The target was a YolD-like protein, possibly a single domain of it.

Target sequence: MEEKTVSPIKKLTKLVTHTSYQLFDSFVNDTEKIAENVRLQRKFILELQKAATQHSLVILQVRANHKSNKYETLSGWVATKTIEKEVVMIRLRNQGQQLRMIPIEQIERITSLSPAGTQERLSK

Starting nanobody, numbered sequentially along the chain: QVQLQESGGGLVQPGGSLRLSCAASGDTEGIISVGWYRQSPGKQRELVATITVLGNTEHVYSVKGRFTISRENAKNAWYLQMNSLKPEDTGVYYCHASLVFQGSSWGQGTQVTVSS

This is the structural model for those sequences.
Amino acid sequence: MEEKTVSPIKKLTKLVTHTSYQLFDSFVNDTEKIAENVRLQRKFILELQKAATQHSLVILQVRANHKSNKYETLSGWVATKTIEKEVVMIRLRNQGQQLRMIPIEQIERITSLSPAGTQERLSK
Amino acid sequence: QVQLQESGGGLVQPGGSLRLSCAASGDTEGIISVGWYRQSPGKQRELVATITVLGNTEHVYSVKGRFTISRENAKNAWYLQMNSLKPEDTGVYYCHASLVFQGSSWGQGTQVTVSS
Repeated sequence: MEEKTVSPIKKLTKLVTHTSYQLFDSFVNDTEKIAENVRLQRKFILELQKAATQHSLVILQVRANHKSNKYETLSGWVATKTIEKEVVMIRLRNQGQQLRMIPIEQIERITSLSPAGTQERLSK
Repeated sequence: QVQLQESGGGLVQPGGSLRLSCAASGDTEGIISVGWYRQSPGKQRELVATITVLGNTEHVYSVKGRFTISRENAKNAWYLQMNSLKPEDTGVYYCHASLVFQGSSWGQGTQVTVSS
């Protein structure tokens, strides 16, 4: 889904007040949003790598798809040491230890619990 | 939305044993801890024992050595094994689940009566 699919009302407002300046502002705001999203994904990846190293249980809130307001809760362990760009493999705790591939962009919240009892929480 | 159902209560003589069960249904993956609480007549509900999703347990002093909380492997069921029961253990026993992202749930309770 795209951020550049701007509502007709927002587009008209930009044309009425400051045509050239408003187009520049929209571009800057889109760039800042992309940078924010990259930062958030990097935090999730780092926490998942840490959880893999510490053998922590991860409990994830995952969006069914990038547009949905429906969420699913999953728990398990990170199955690989190396997290490939954009996806993580989770060995599920309660489903015969099946592996599940989860796109990082669909993760909304992470809670990790180390075997020593330390807890880390991350949210978008 | 997690539903909890307790079972296993009843009437038992002092020194006897009971095993309480708590079964969870619904969206159970977010359960981070389960606890057993009890309420004697005229008293407030009090904690008895807890177990975390990682298996760590804690028991209140008055039941240590007599009660054991445990979890069924790979299932959404928890137990309270109660040995060496005393009349002061009489009450309604409730299962409580804490959810990692928000909320909690209580069962409806099961009666335990320790009497001669």

All structures and binding effects here were computed, and would need experiments to confirm them.

## Trial 1: V53M

For V53M in the binder's CDR2, predicted binding was lower than for the starting design. The valine had rested against the target's L57, while the methionine variant had no reliable placement. A longer, more flexible side chain may have fitted less well there.

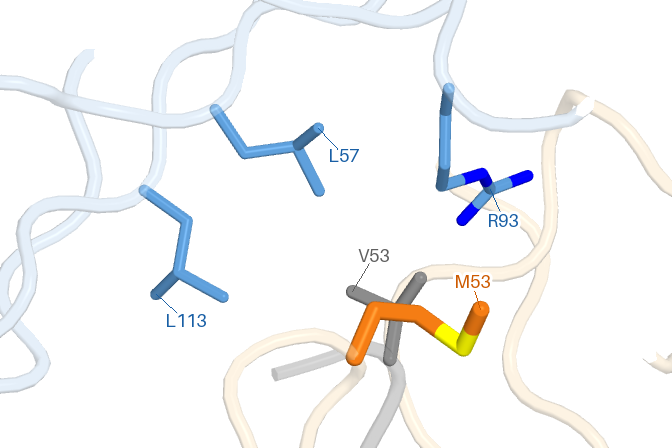
V53M near target L57, R93 and L113, with the old side chain gray, the new one orange and target residues blue. In every panel, a dashed line is a polar contact in that particular model; only those that persist from model to model count as bonds in the text.

## Trial 2: F101R

Given F101R in CDR3, the model expected greatly diminished binding. The phenylalanine had lain against target I59, L60, Q61 and R109, with a backbone hydrogen bond to R109. No trustworthy complex emerged with arginine, which plausibly suffered from bringing a positive charge to a partly hydrophobic patch beside another arginine.

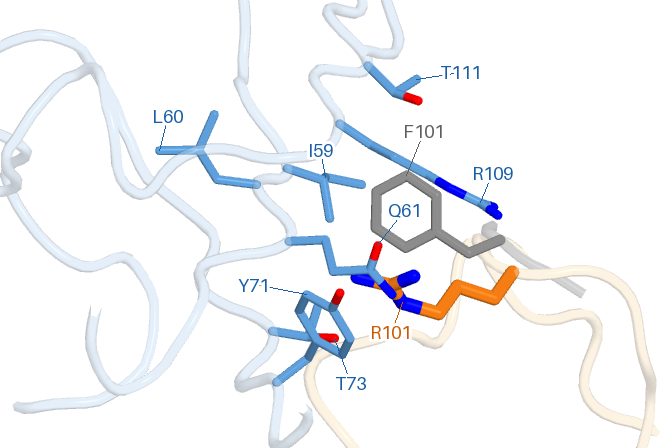
F101R laid onto the earlier design's pose, with target I59, Q61 and R109.

## Trial 3: E29S and L54S

Next to the starting design, the variant with E29S in CDR1 and L54S in CDR2 was predicted to bind far worse. The glutamate had touched target T73, hydrogen-bonded to S75 and N94, and formed a salt bridge with R93. The leucine had met the target's L57 and L113. Two serines meant giving up both a charge and a hydrophobic surface, but the modelled complex was too uncertain to say which mattered.

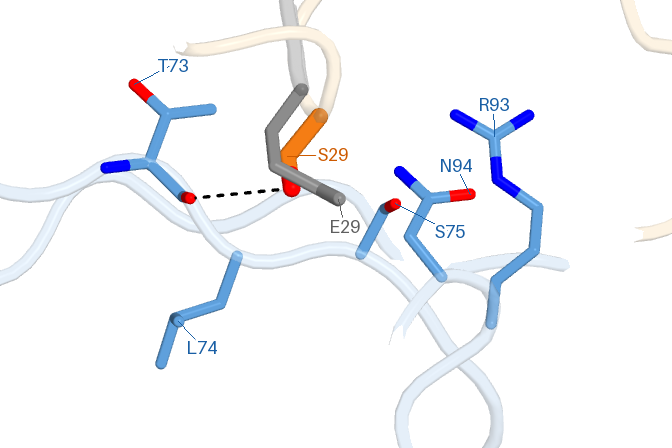
E29S with target T73, S75, R93 and N94.

## Trial 4: F101L

For F101L, computed binding was much lower, with no dependable position for the binder. Leucine kept the position hydrophobic, so that property alone seemed insufficient. The broad, flat ring probably covered the target's I59 to Q61 stretch better than a branched side chain could.

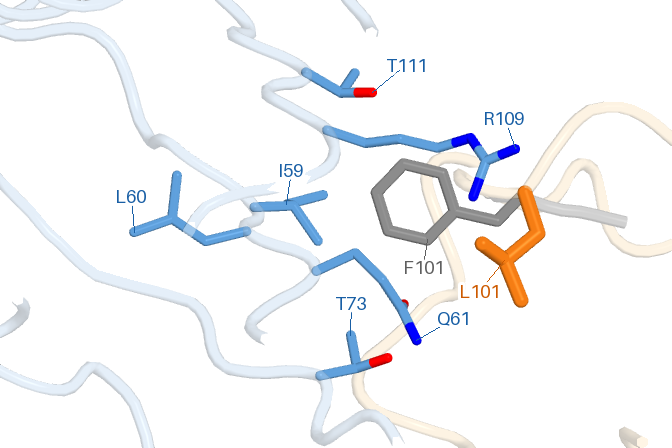
F101L with target I59, L60, Q61 and R109.

## Trial 5: E29Y and I32F

Given E29Y and I32F, both in CDR1, expected binding was diminished. Rings replaced the hydrogen-bonding glutamate and an isoleucine that had leaned on target L113. Crowding or the loss of the acid could have been responsible, though the new contacts could not be established.

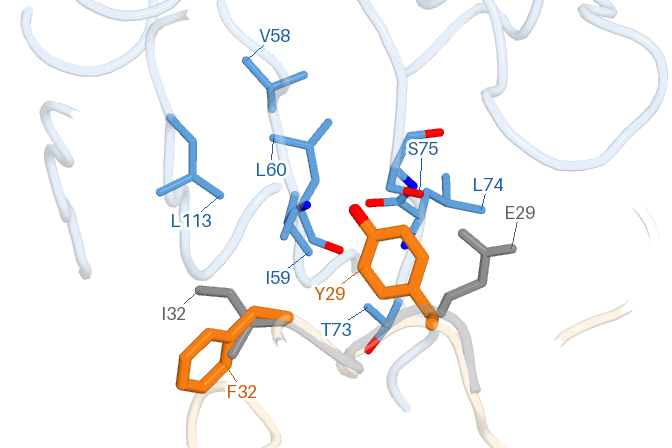
E29Y and I32F laid onto the earlier design's pose, with target T73, S75 and L113.

## Trial 6: E29S and V100L

The variant with E29S and V100L was predicted to bind far worse than the starting design. The CDR3 valine had sat against target I59 and T111, its backbone hydrogen-bonded to R121. Leucine added bulk there just as serine removed the CDR1 charge, and no convincing complex remained to separate the two effects.

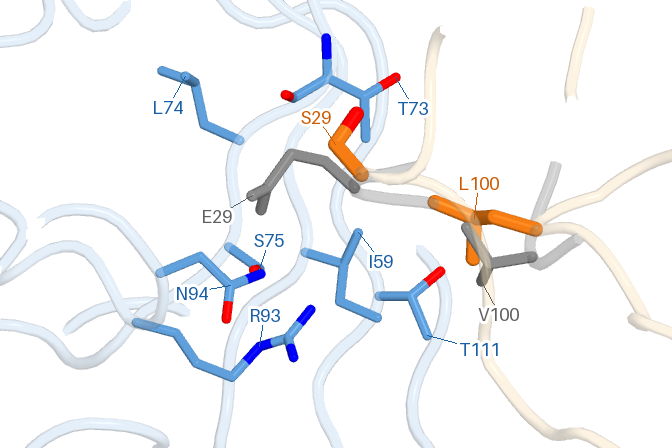
E29S and V100L laid onto the earlier design's pose, with target I59, S75, R93 and T111.

## Trial 7: D27T

For D27T in CDR1, predicted binding was far lower, and the binder's placement became uncertain. The aspartate had only grazed target T73, so its contacts did not explain the drop. Its charge, or its influence on the loop's shape, may have mattered.

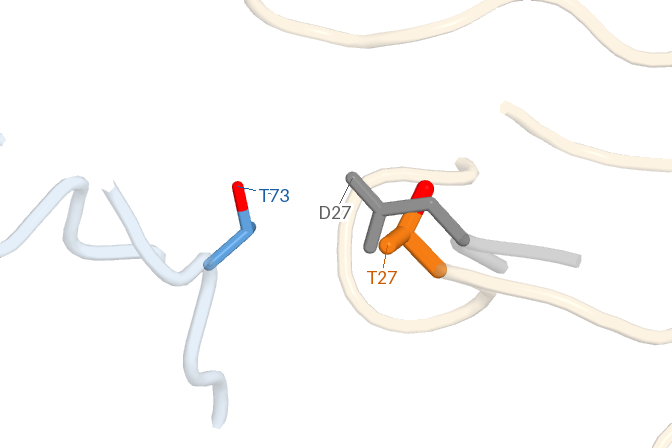
D27T with target T73.

## Trial 8: T28I and E29D

Given T28I and E29D, the model expected improved binding, and this became the best design so far. The binder's threonine had made no lasting contact, and isoleucine just brushed target N94. Aspartate lost the salt bridge to target R93 but kept the hydrogen bonds to S75 and N94, while fitting against T73, L74, S75 and N94. The shorter acid may have seated the loop more snugly, although neither swap was tested alone.

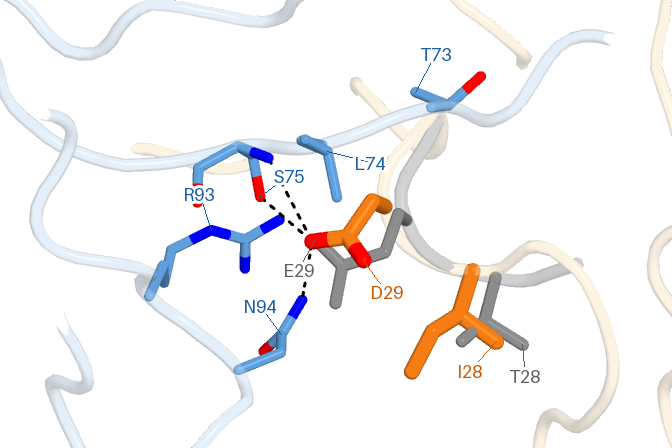
T28I and E29D with target L74, S75, R93 and N94.

## Trial 9: I28S and D29G

Next to the best design so far, the I28S and D29G variant was predicted to bind about equally well, and it was not kept. Serine lost the faint touch on target N94, and glycine retained only a backbone hydrogen bond to S75. The binder's I32 also left target L113. However, the binder's D27 gained contact with target E72 and T73, including a hydrogen bond to the T73 backbone. A more flexible loop may have made up for its losses this way.

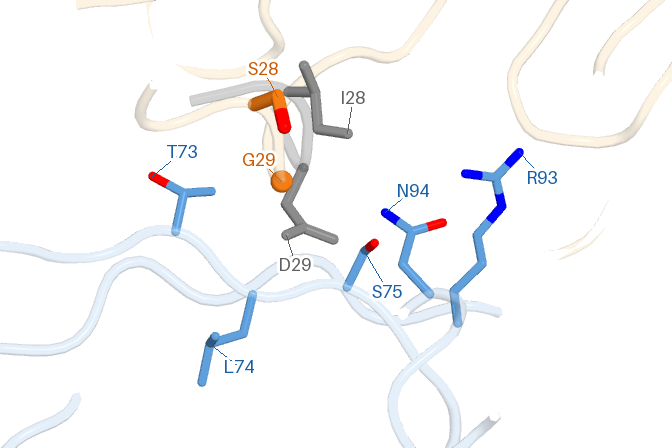
I28S and D29G with target T73, S75 and N94.

## Trial 10: V100L

For V100L, this time alone, computed binding was much lower. Valine had fitted against target I59 and T111, whereas the leucine variant found no clear binding arrangement. Since both residues are hydrophobic, the likely problem was too little room for the longer one.

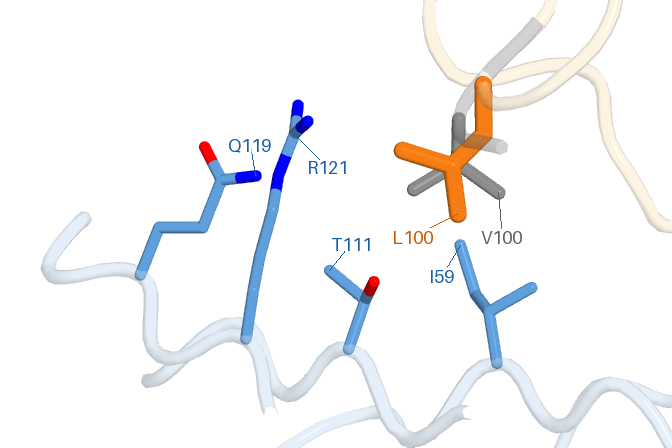
V100L with target I59, T111 and R121.

## Trial 11: D29F and F101D

Given D29F and F101D, expected binding was sharply diminished, and the complex could not be modelled reliably. Phenylalanine could not supply the aspartate's side-chain hydrogen bonds to target S75 and N94. In CDR3, a small acid replaced the ring that had covered target I59 and its neighbors. Either mismatch could have contributed.

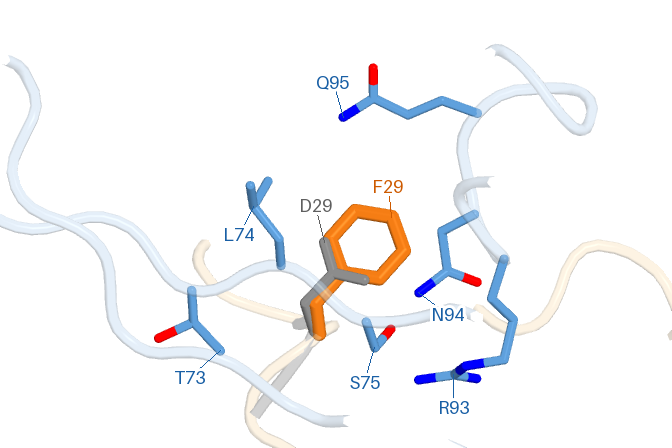
D29F laid onto the earlier design's pose, with target T73, S75 and N94.

## Trial 12: L54Y and F101L

The L54Y and F101L variant was predicted to bind worse than the best design so far. Where leucine had met target L57 and L113, tyrosine hydrogen-bonded to their backbones and lay along L113, S114 and P115. The binder's D29 and I31 also gained backbone hydrogen bonds to target R93. But L101 only skimmed target Q61, R109, T111 and R121, losing the ring's hold on I59 and L60. The new bonds apparently did not offset what was lost.

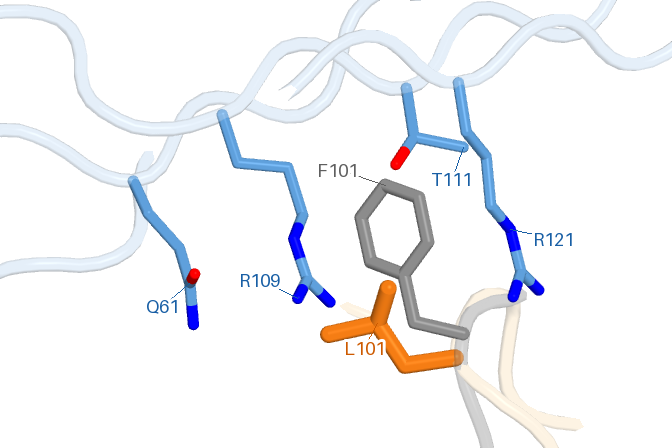
F101L, with the old binder laid onto the new pose, near target Q61, R109, T111 and R121.

## Trial 13: G30Y and F101Y

For G30Y and F101Y, predicted binding was lower, with no secure placement. The CDR1 glycine had been in light contact with target I59 and T73, both also touched by the binder's F101. A new ring and an added hydroxyl may have crowded this shared spot, but the blame could not be divided.

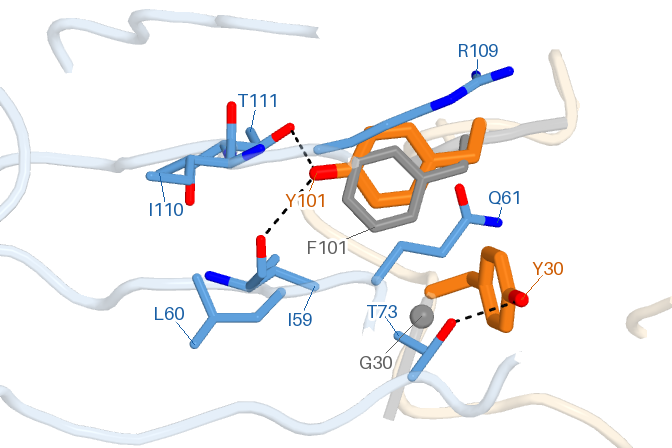
G30Y and F101Y with target I59, Q61, T73 and R109.

## Trial 14: D29T and L54Y

Given D29T and L54Y, the model expected diminished binding. Threonine stayed against target T73, L74 and S75 and made a backbone hydrogen bond to R93, but lost the bonds to S75 and N94. Tyrosine again bonded to the backbones of target L57 and L113, and the binder's I31 and V53 gained contact with target R93. The missing aspartate bonds may have been costly, though tyrosine had now appeared in both of these weaker pairings and could have shared the blame.

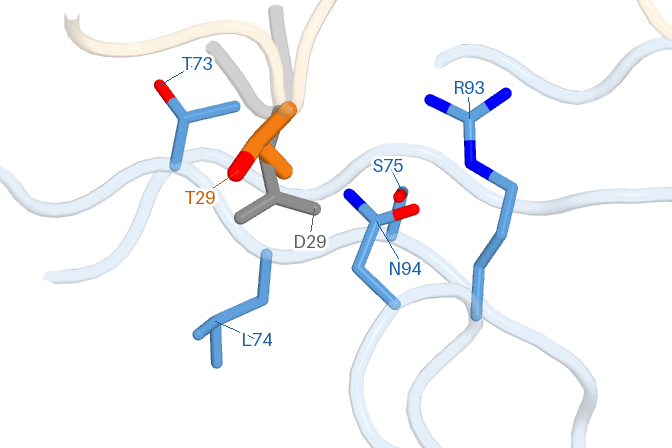
D29T with target T73, S75, R93 and N94.

## Trial 15: V100A

Next to the best design so far, the V100A variant was predicted to bind better, and it took over that role. Alanine kept valine's contacts with target I59 and T111 and added backbone hydrogen bonds to T111 and R121. Elsewhere, the binder's I32 reached target Q119, its N56 bonded to the backbone of target P115, and its V53 moved from target L57 to R93. Together with the leucine result, this suggested a tight site where a smaller side chain let the backbone approach more closely.

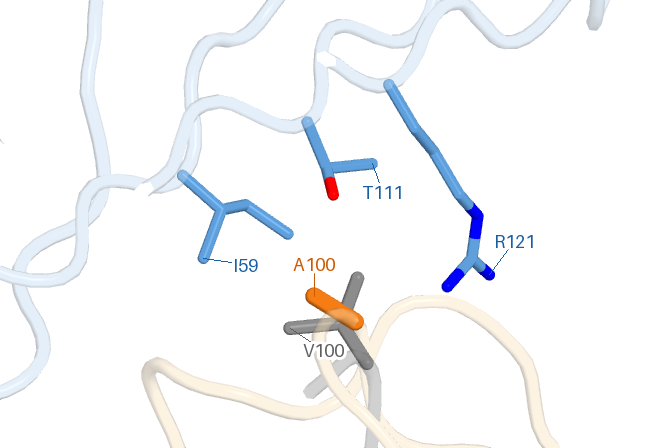
V100A with target I59, T111 and R121.

## Trial 16: D29Y

For D29Y, computed binding was lower. Tyrosine touched target T73 and N94 but made neither of the aspartate's hydrogen bonds to S75 and N94. This lone swap suggested that bulk was a poor substitute for well-placed polar contacts here.

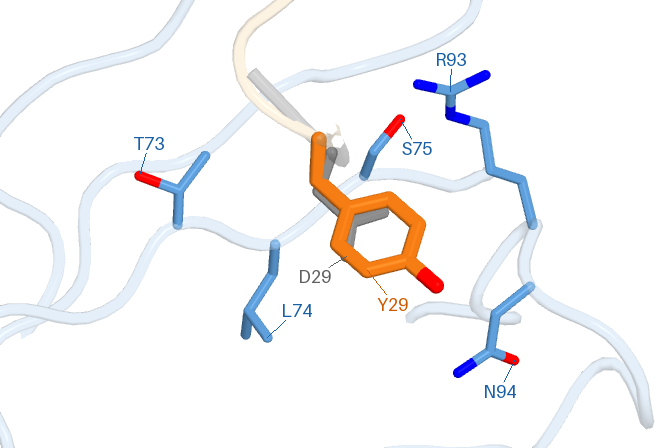
D29Y with target T73, S75 and N94.

## Trial 17: G30A and E58K

Given G30A and E58K, expected binding was improved, and both swaps were carried forward. Glycine had grazed target I59 and T73, and alanine grazed only T73. Binder position 58, in CDR2, made no consistent contact before or after. The contacts therefore did not explain the gain, which might have come from a stiffer loop or the altered charge.

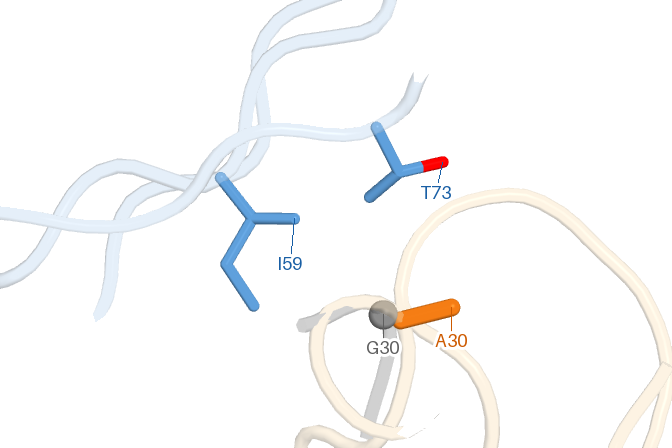
G30A with target I59 and T73.

## Trial 18: L54V and S104D

The L54V and S104D variant was predicted to bind better than the best design so far, and both swaps were kept. Valine preserved leucine's contacts with target L57 and L113, while CDR3 position 104 stayed out of regular contact. The binder's D29 regained contact with target L74 and S75, and its N56 added a hydrogen bond to the backbone of target G117. The smaller hydrophobic residue may have allowed closer seating, but a contribution from the new charge could not be excluded.

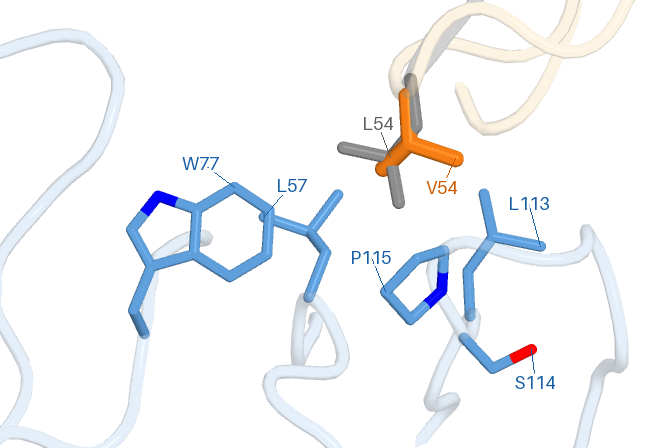
L54V with target L57, L113 and P115.

## What this target wanted

The best design overall came from trial 18 and carried T28I, E29D, G30A, L54V, E58K, V100A and S104D. It was predicted to bind far better than the starting nanobody, with a confidently modelled interface.

Final sequence: QVQLQESGGGLVQPGGSLRLSCAASGDIDAIISVGWYRQSPGKQRELVATITVVGNTKHVYSVKGRFTISRENAKNAWYLQMNSLKPEDTGVYYCHASLAFQGDSWGQGTQVTVSS

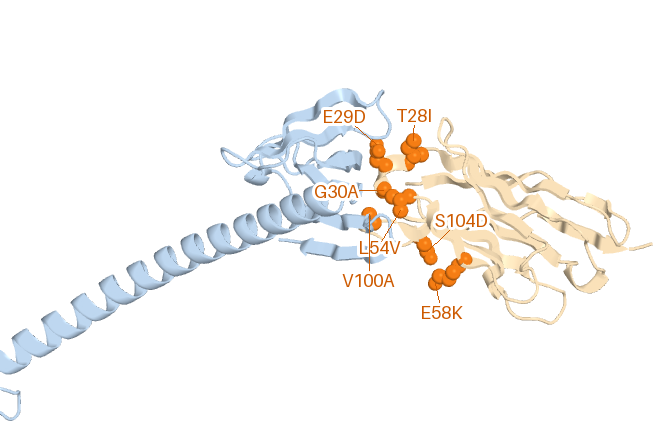
The whole final complex, with the target pale blue, the binder pale orange and side chains that differ from the start as orange spheres.

In CDR3, the predictions favored phenylalanine at 101, spread across target I59, L60, Q61, R109 and I110. Beside it they favored a small alanine at 100, against target I59 and T111, with the binder's backbone at 99 and 100 hydrogen-bonding to target R121.

In CDR1, they favored aspartate at 27, which ended up bonded to target T73, and at 29, bonded to target S75 and N94. The salt bridge to target R93 was dispensable, and glycine at 29 was tolerated alongside I28S. The binder's I32 supplied hydrophobic contact with target I59 and L113.

In CDR2, they favored compact valines at 53 and 54, the latter against target L57 and L113, with N56 bonding to the target's backbone at P115 and G117. The evidence for position 54, as for 28, 30, 32, 58 and 104, came only from paired swaps.

The predictions argued most strongly against leucine at binder position 100, leucine or arginine at 101, and threonine at 27. They also disfavored methionine at 53 and added rings in CDR1. On the whole, they favored keeping the ring at 101 and surrounding it with compact side chains that seemed to let the loops lie close to the target's strands.